Student: An aspartate sits beside a hydrophobic patch on our target, the clostridial endoribonuclease YbeY. The target sequence is: MEIFIENIQDKIEITDEILELMEKAIKMCLEHEKFEYPYEVSIILTDNEKIREINYEQRNIDKPTDVLSFPIVDMYDGVIKSSQGDFDLDEGRIILGDILISMEKAKEQSMEYGHSFERELIFLLTHGVFHLLGYDHDTPEREKKMFEKQEAILKSLNLERN

The starting nanobody is: QVQLVESGGGLVRPGGSLRLSCAASGSISSFSRVGWYRQAPGKQRELVARIILLGVLIYADSVKGRFTISRDNAKNAVYLQMNSLKPEDTAVYYCNAQTRAPGGESYWGQGTQVTVSS

Computed backbone of the complex, before any changes:
């Protein structure tokens, strides 16, 4: 597997400990889902201004948001639906997609919710990863299921709510 | 509907340079990913370089510092500048462009041969 984490913002300091935690969290999500293919995923750590620009360009919403996910492989609830958009399953790694996280929004939300920055960042990251795996929160039942999966990962990392 | 055509491959000695071009038959400005992959005989296709969202550049470790990817949306073109070429760079090089949609369209060129040999 290959996990690319690219920092393009200078508002929030990124430590090696945070990067290691992010990589661990991604691996745990894929392991929890028993995703057995080699994979790639890209995480872009950005700021409110840049994520707002993408949110406007892609979704026609001129506001910052906390996380955006851009799936490449077509999945539903952790199961691959089609092999044709995924770079030939036989010839390479599955490219799951891209996740953009506003580090500013993560910090703002951690302070608003009374959580550590690390917990909020990993919550947003796991949210993005499960979206790439075809989970969604379009119904109350699916929302609960997705949240439970995210909380299980956070618990395993000793980042559960207090 | 988009065709990608690579050019600029050829035979070059070790330490030489080549510039690959990928011409698209239509607009590439809406593609979230554009890049170059390569495949050597008997090996799997591998990433060389790609441009993703926000203009972020990703390079394979084996080419960092030697290769430079760029795009020109006005010309609907993607480029790969290859410097300090090594025999291990010998492969067919493919241009690739991808849309953002889940299960979205992925377009590949036919490839251009690069051979680095004494």
């Amino acid at each position: 597997m290959e996990i690319f984490i690219e920092n393009i913002q200078d508002k929030i300091e990124i430590t090696d400990e945070i990067l290691e935690l992010m990589e661990k969290a991604i691996k745990m999500c894929l392991e929890h889902e028993k995703f057995e293919y080699p994979y790639e995923v890209s995480i872009i750590l950005t700021d409110n201004e840049k994520i707002r620009e993408i949110n406007y360009e892609q979704r026609n919403i001129d506001k910052p948001t906390d996380v955006l996910s851009f799936p490449i492989v077509d999945m539903y609830d952790g199961v691959i639906k089609s092999s044709q958009g995924d770079f030939d399953l036989d010839e390479g790694r599955i490219i799951l997609g891209d996740i953009l996280i506003s580090m500013e929004k993560a910090k703002e939300q951690s302070m608003e919710y009374g959580h550590s920055f690390e917990r909020e960042l990993i919550f947003l990251l796991t949210h993005g990863v499960f979206h790439l795996l075809g989970y969604d929160h379009d119904t109350p039942e699916r929302e609960k299921k997705m949240f439970e999966k995210q909380e299980a990962i956070l618990k395993s990392l000793n980042l559960e709510r207090n | 509907q988009v065709q990608l055509v690579e050019s600029g491959g050829g035979l070059v000695r070790p330490g030489g340079s080549l510039r690959l071009s990928c011409a698209a038959s239509g607009s590439i400005s809406s593609f979230s990913r554009v890049g170059w992959y390569r495949q050597a005989p008997g090996k799997q296709r591998e990433l060389v370089a790609r441009i993703i969202l926000l203009g972020v550049l990703i390079y394979a470790d084996s080419v960092k510092g030697r290769f430079t990817i760029s795009r020109d949306n006005a010309k609907n073109a993607v480029y790969l500048q290859m410097n300090s070429l090594k025999p291990e760079d010998t492969a067919v090089y493919y241009c690739n462009a991808q849309t953002r949609a889940p299960g979205g369209e992925s377009y590949w060129g036919q490839g251009t041969q690069v051979t680095v040999s004494s």

How do they meet?

Tutor: That aspartate, Asp98, forms a salt bridge with binder Arg33 in CDR1. Binder Arg45 and Arg50 pair with target Glu91 and Glu40, while CDR2 and CDR3 cover hydrophobic residues, including target Ile44 and Phe70. Numbering is sequential along each chain, not by an antibody scheme. All structures and effects on binding here are computed, not measured. Each mutant is built on the best design so far, the template, and compared with it.

Student: Binder Pro102 in CDR3 rests against target Pro71. What is the expected effect of P102H?

Tutor: Essentially none. Histidine keeps that contact, so either ring seems to serve. The template stays.

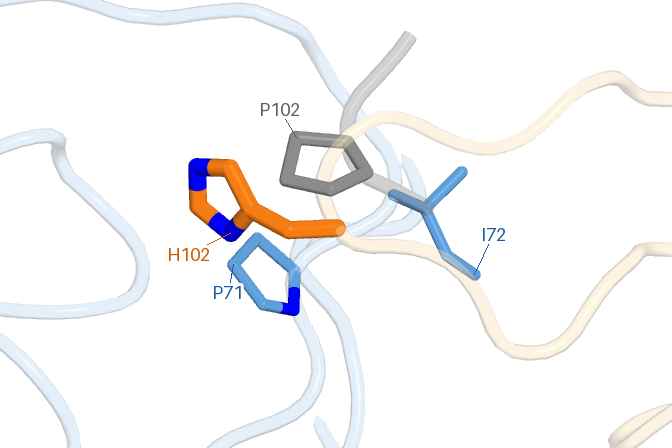
P102H beside target Pro71 and Ile72, with the old side chain gray, the new one orange and target residues blue. These views use one predicted model apiece and draw its polar contacts as dashes; some don't hold up in repeat predictions, and the text doesn't count them.

Student: Binder Arg33 contacts target Ile72 and Asp98, binder Leu53 meets target Phe70 and Leu100, and binder Gly103 grazes Ile72. Your best estimate for R33K/L53S/G103V?

Tutor: It weakens binding greatly, by this estimate. No reliable pose emerges, so contacts cannot explain the loss or single out a mutation.

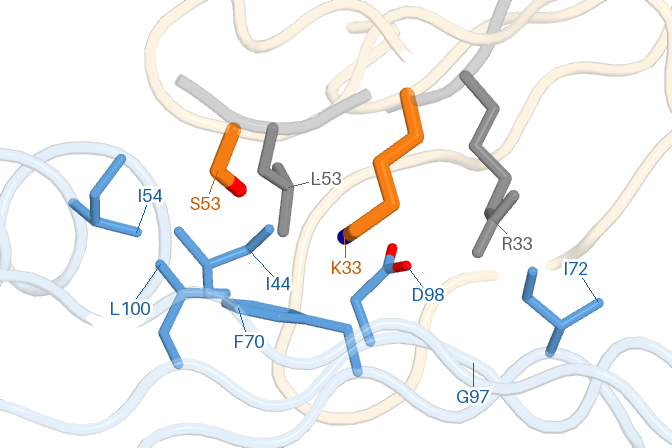
L53S and R33K near target Phe70, Ile72, Asp98 and Leu100.

Student: What's the outcome of G103A alone, at that CDR3 glycine near target Ile72?

Tutor: No meaningful shift is predicted. Alanine brushes target Gln84, and contacts elsewhere with target Ile8 and Pro71 lapse at little apparent cost. Glycine stays.

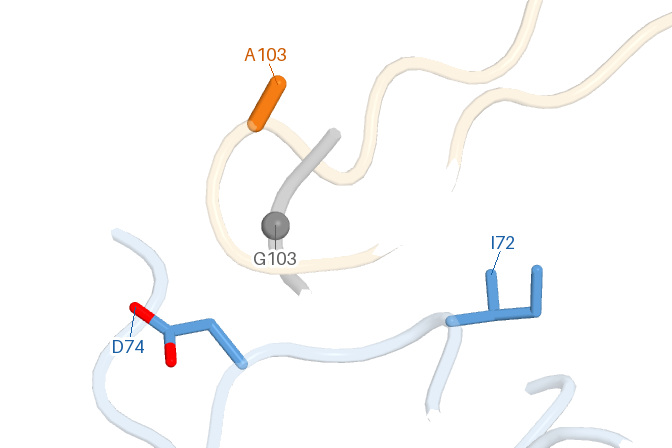
G103A near target Ile72 and Asp74.

Student: Binder Leu53 covers target Phe70 and Leu100, binder Val56 meets target Glu6, Ile8 and Ile44, and binder Ser106 has no stable partner. Identify the impact of L53T/V56W/S106I.

Tutor: Predicted binding strength falls sharply, with no dependable pose. Tryptophan might crowd the interface, but these mutations cannot be separated.

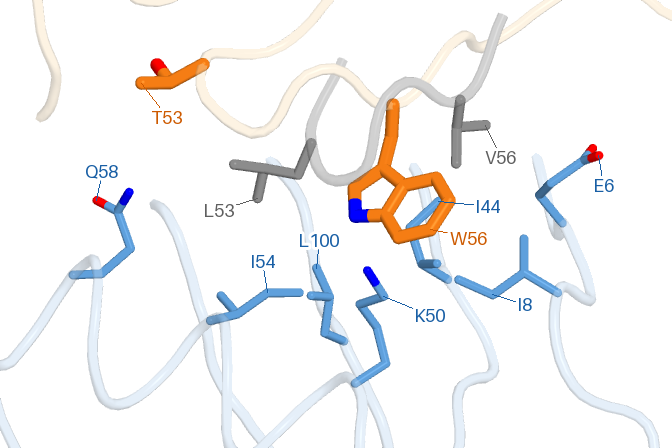
V56W and L53T near target Glu6, Ile8, Ile44 and Leu100.

Student: Binder Arg100 in CDR3 hydrogen-bonds to target Gln58 and leans on target Phe70. What should I expect from R100Y?

Tutor: It is expected to enhance binding greatly, and becomes the template. Tyr100 lies against target Phe70, Ile72 and Asp98 and hydrogen-bonds to the aspartate, while binder Ala101 gains a backbone hydrogen bond with target Pro71. A ring tipped with a hydroxyl probably suits this mix of hydrophobic surface and carboxylate.

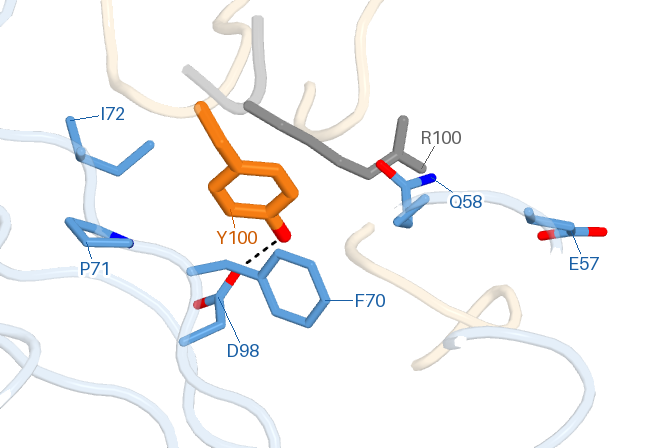
R100Y among target Gln58, Phe70, Ile72 and Asp98.

Student: Binder Leu53 in CDR2 now touches target Ile54, Gln58, Phe70 and Leu100. Does L53Y strengthen, weaken or preserve binding?

Tutor: Weakens it, by this estimate. Tyrosine keeps Phe70 and hydrogen-bonds to Gln58, but leaves Ile54 and Leu100. The new bond apparently cannot repay the lost hydrophobic fit.

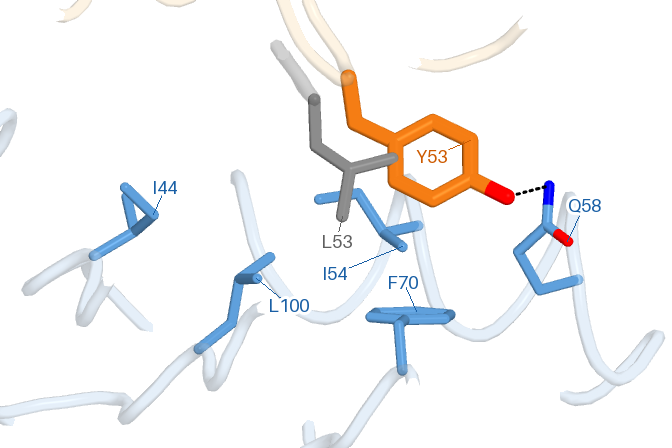
L53Y among target Ile54, Gln58, Phe70 and Leu100.

Student: Y100F removes the binder hydroxyl that bonds to target Asp98. What's the outcome?

Tutor: A reduction in predicted binding. Phenylalanine touches target Gln58 and Phe70, no longer Ile72 or Asp98. The hydroxyl likely both bonds and holds the ring in place.

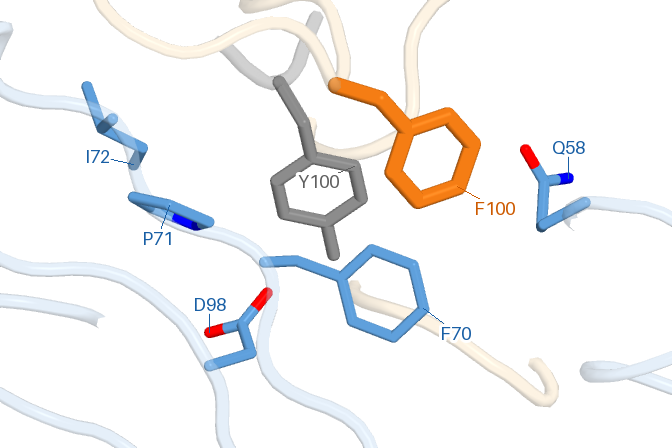
Y100F near target Gln58, Phe70, Ile72 and Asp98.

Student: Binder Ile52 touches target Ile44, binder Leu54 meets target Lys50 and Ile54, and binder Tyr100 spans target Phe70, Ile72 and Asp98. Identify the impact of I52T/L54V/Y100T.

Tutor: Modelled binding strength decreases steeply, and the nanobody shifts. Its Thr52 meets target Asp98, its Val54 meets target Ile54, Phe70 and Leu100, and its Thr100 only skims target Pro71. Losing tyrosine probably contributes, though all three side chains shrink together.

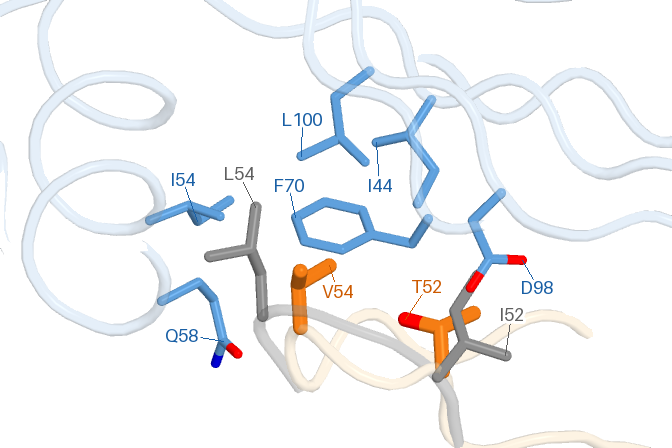
L54V and I52T near target Ile44, Ile54, Phe70 and Asp98, with the old binder laid onto the new pose.

Student: Binder Ile58 in CDR2 lies against target Phe4 and Glu6. What is the expected effect of I58Q?

Tutor: It is expected to enhance binding, and joins the template. The pose shifts, and glutamine hydrogen-bonds to target Glu6 and Ser42. These polar strand residues seem to prefer an amide to a hydrocarbon.

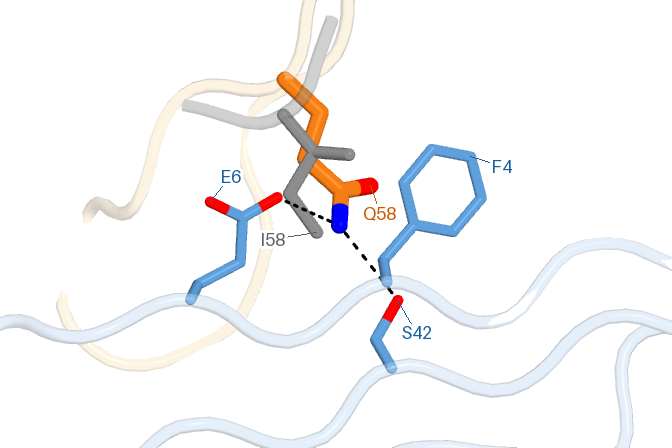
I58Q beside target Phe4, Glu6 and Ser42.

Student: Neighboring binder Leu57 makes no lasting target contact. Your estimate for L57I?

Tutor: Binding is preserved, by this estimate, plausibly because isoleucine makes none either. Leucine stays.

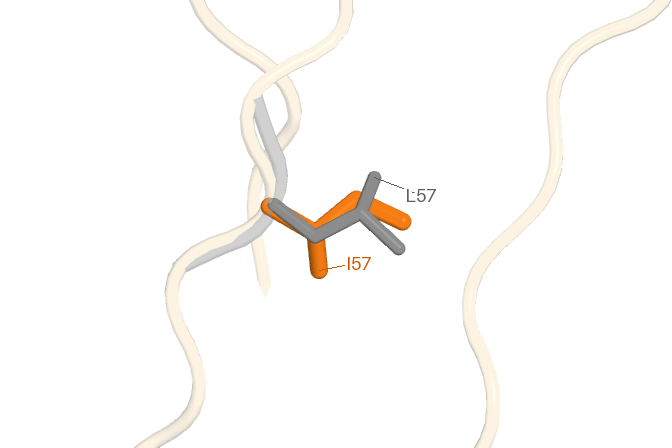
L57I, with no target residue close enough to draw.

Student: Binder Arg33 still touches target Ile72 and pairs with Asp98. What's the outcome of R33I?

Tutor: A large predicted reduction. Isoleucine retains the Ile72 contact but cannot form the salt bridge, suggesting that hydrophobic contact alone is insufficient here.

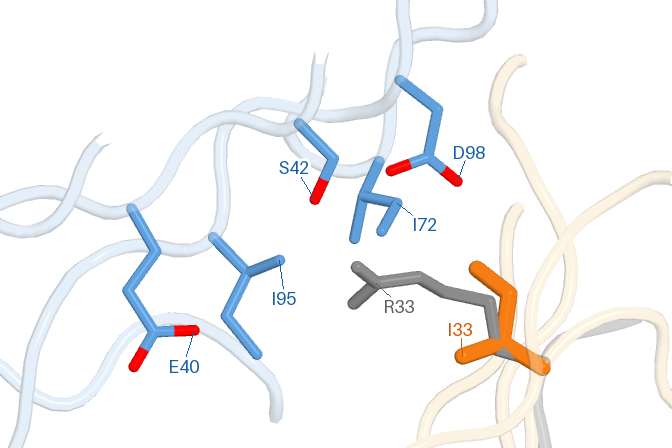
R33I near target Glu40, Ile72 and Asp98.

Student: Identify the impact of Q58Y, replacing the binder glutamine bonded to target Glu6 and Ser42.

Tutor: Computed binding strength decreases. Tyrosine rests on target Phe4 and makes neither bond. As with the original isoleucine, covering Phe4 seems worth less than satisfying those polar partners.

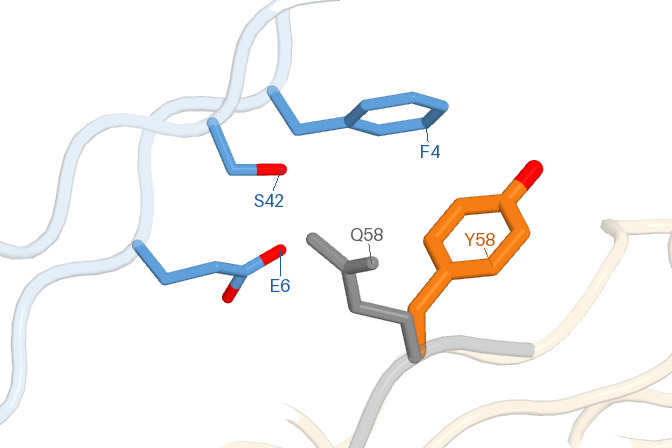
Q58Y beside target Phe4, Glu6 and Ser42.

Student: Binder Phe31 in CDR1 now touches target Gln58 and Phe70. What should I expect from F31L?

Tutor: No real effect is expected, so the template stays. Leucine has no steady partner, suggesting that the ring's contacts are dispensable or offset by rearrangements in CDR3.

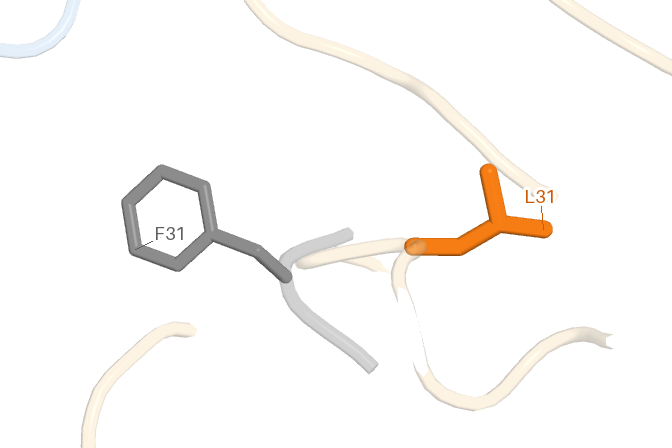
F31L, with the old binder laid onto the new pose and no target residue close enough to draw.

Student: Binder Ser32 has no stable contact, binder Thr99 grazes target Ile72, and binder Ala101 shares a backbone hydrogen bond with target Pro71. Your estimate for S32N/T99P/A101V?

Tutor: It strengthens binding, by this estimate, and all three enter the template. Asn32 still lacks a partner, Pro99 grazes Ile72, and Val101 only brushes Pro71 and Ile72. Contacts don't explain the gain. Proline might stiffen CDR3, but no single mutation can take the credit.

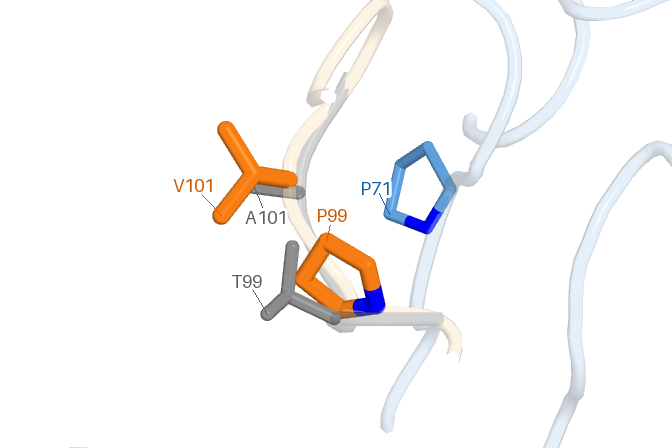
A101V and T99P near target Pro71.

Student: Binder Gly55 in CDR2 has no regular partner. What's the outcome of G55D?

Tutor: A predicted reduction. Aspartate forms a salt bridge with target Lys50, but binder Leu54 loses target Ile8, Lys50 and Ile54. The charge pair probably costs more in neighboring packing than it returns.

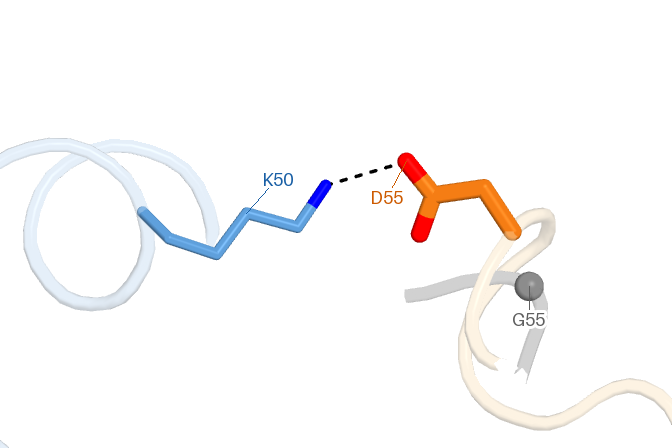
G55D beside target Lys50.

Student: Binder Val56 nestles against target Glu6, Ile8 and Ile44. Identify the impact of V56I.

Tutor: Predicted binding strength decreases greatly. Isoleucine keeps Ile8 and Ile44 but trades Glu6 for target Lys50, and binder Leu47 loses its backbone hydrogen bond to target Asp90. The space may be so snug that one extra carbon disturbs the wider interface.

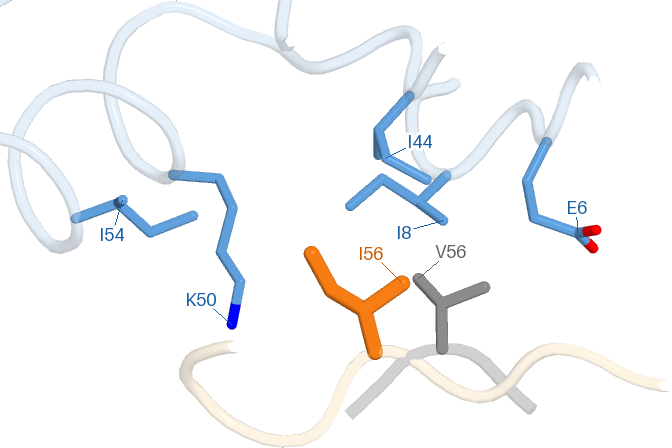
V56I among target Glu6, Ile8, Ile44 and Lys50.

Student: What is the expected effect of R33E, at the binder arginine contacting target Ile72 and Asp98?

Tutor: It is expected to diminish binding greatly. Glutamate puts a negative charge beside Asp98, probably turning attraction into repulsion. Together with R33I, this points to the value of the salt bridge.

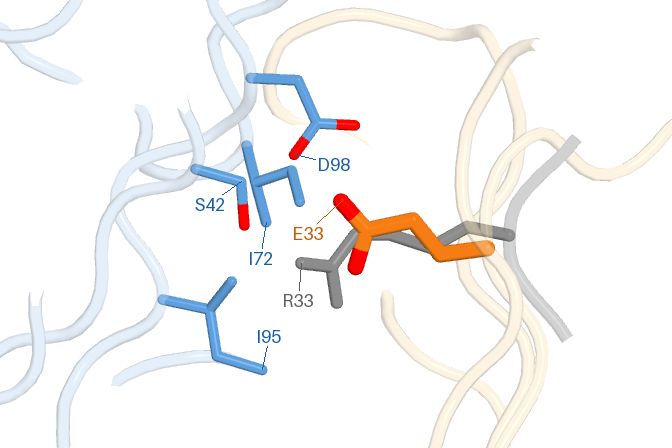
R33E near target Ser42, Ile72 and Asp98.

Student: Which design comes out best?

Tutor: The template carrying S32N/I58Q/T99P/R100Y/A101V. It is predicted to bind far better than the start, with a confidently modelled interface. Its sequence is: QVQLVESGGGLVRPGGSLRLSCAASGSISSFNRVGWYRQAPGKQRELVARIILLGVLQYADSVKGRFTISRDNAKNAVYLQMNSLKPEDTAVYYCNAQPYVPGGESYWGQGTQVTVSS

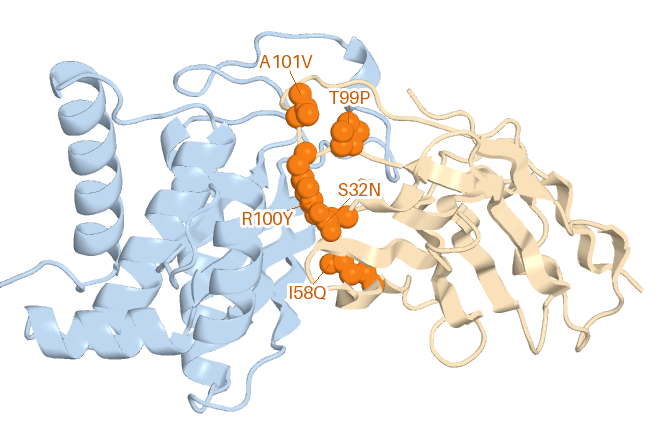
The final complex, with the target pale blue, the binder pale orange and side chains that differ from the start as orange spheres.

Student: So what does this target want from a binder?

Tutor: The predictions favor two partners for target Asp98: binder Arg33 for a salt bridge, and binder Tyr100 for a hydrogen bond, its ring covering target Phe70 and Ile72. They also favor glutamine at binder position 58, facing target Glu6 and Ser42.

Elsewhere in CDR2, they favor keeping the aliphatic Ile52, Leu53, Leu54 and Val56 over target Ile8, Ile44, Ile54, Phe70 and Leu100, though binder positions 52 and 54 change only in combination. The best model also pairs binder Arg50 with target Glu40 and sets the framework against the target loop from Asp88 to Glu91. Binder positions 31, 57, 102 and 103 tolerate the single mutations tried, without gain.

The predictions argue against removing or reversing the charge at binder position 33, dropping the hydroxyl at 100, enlarging 53 or 56, or adding a salt bridge at 55 at the expense of nearby packing.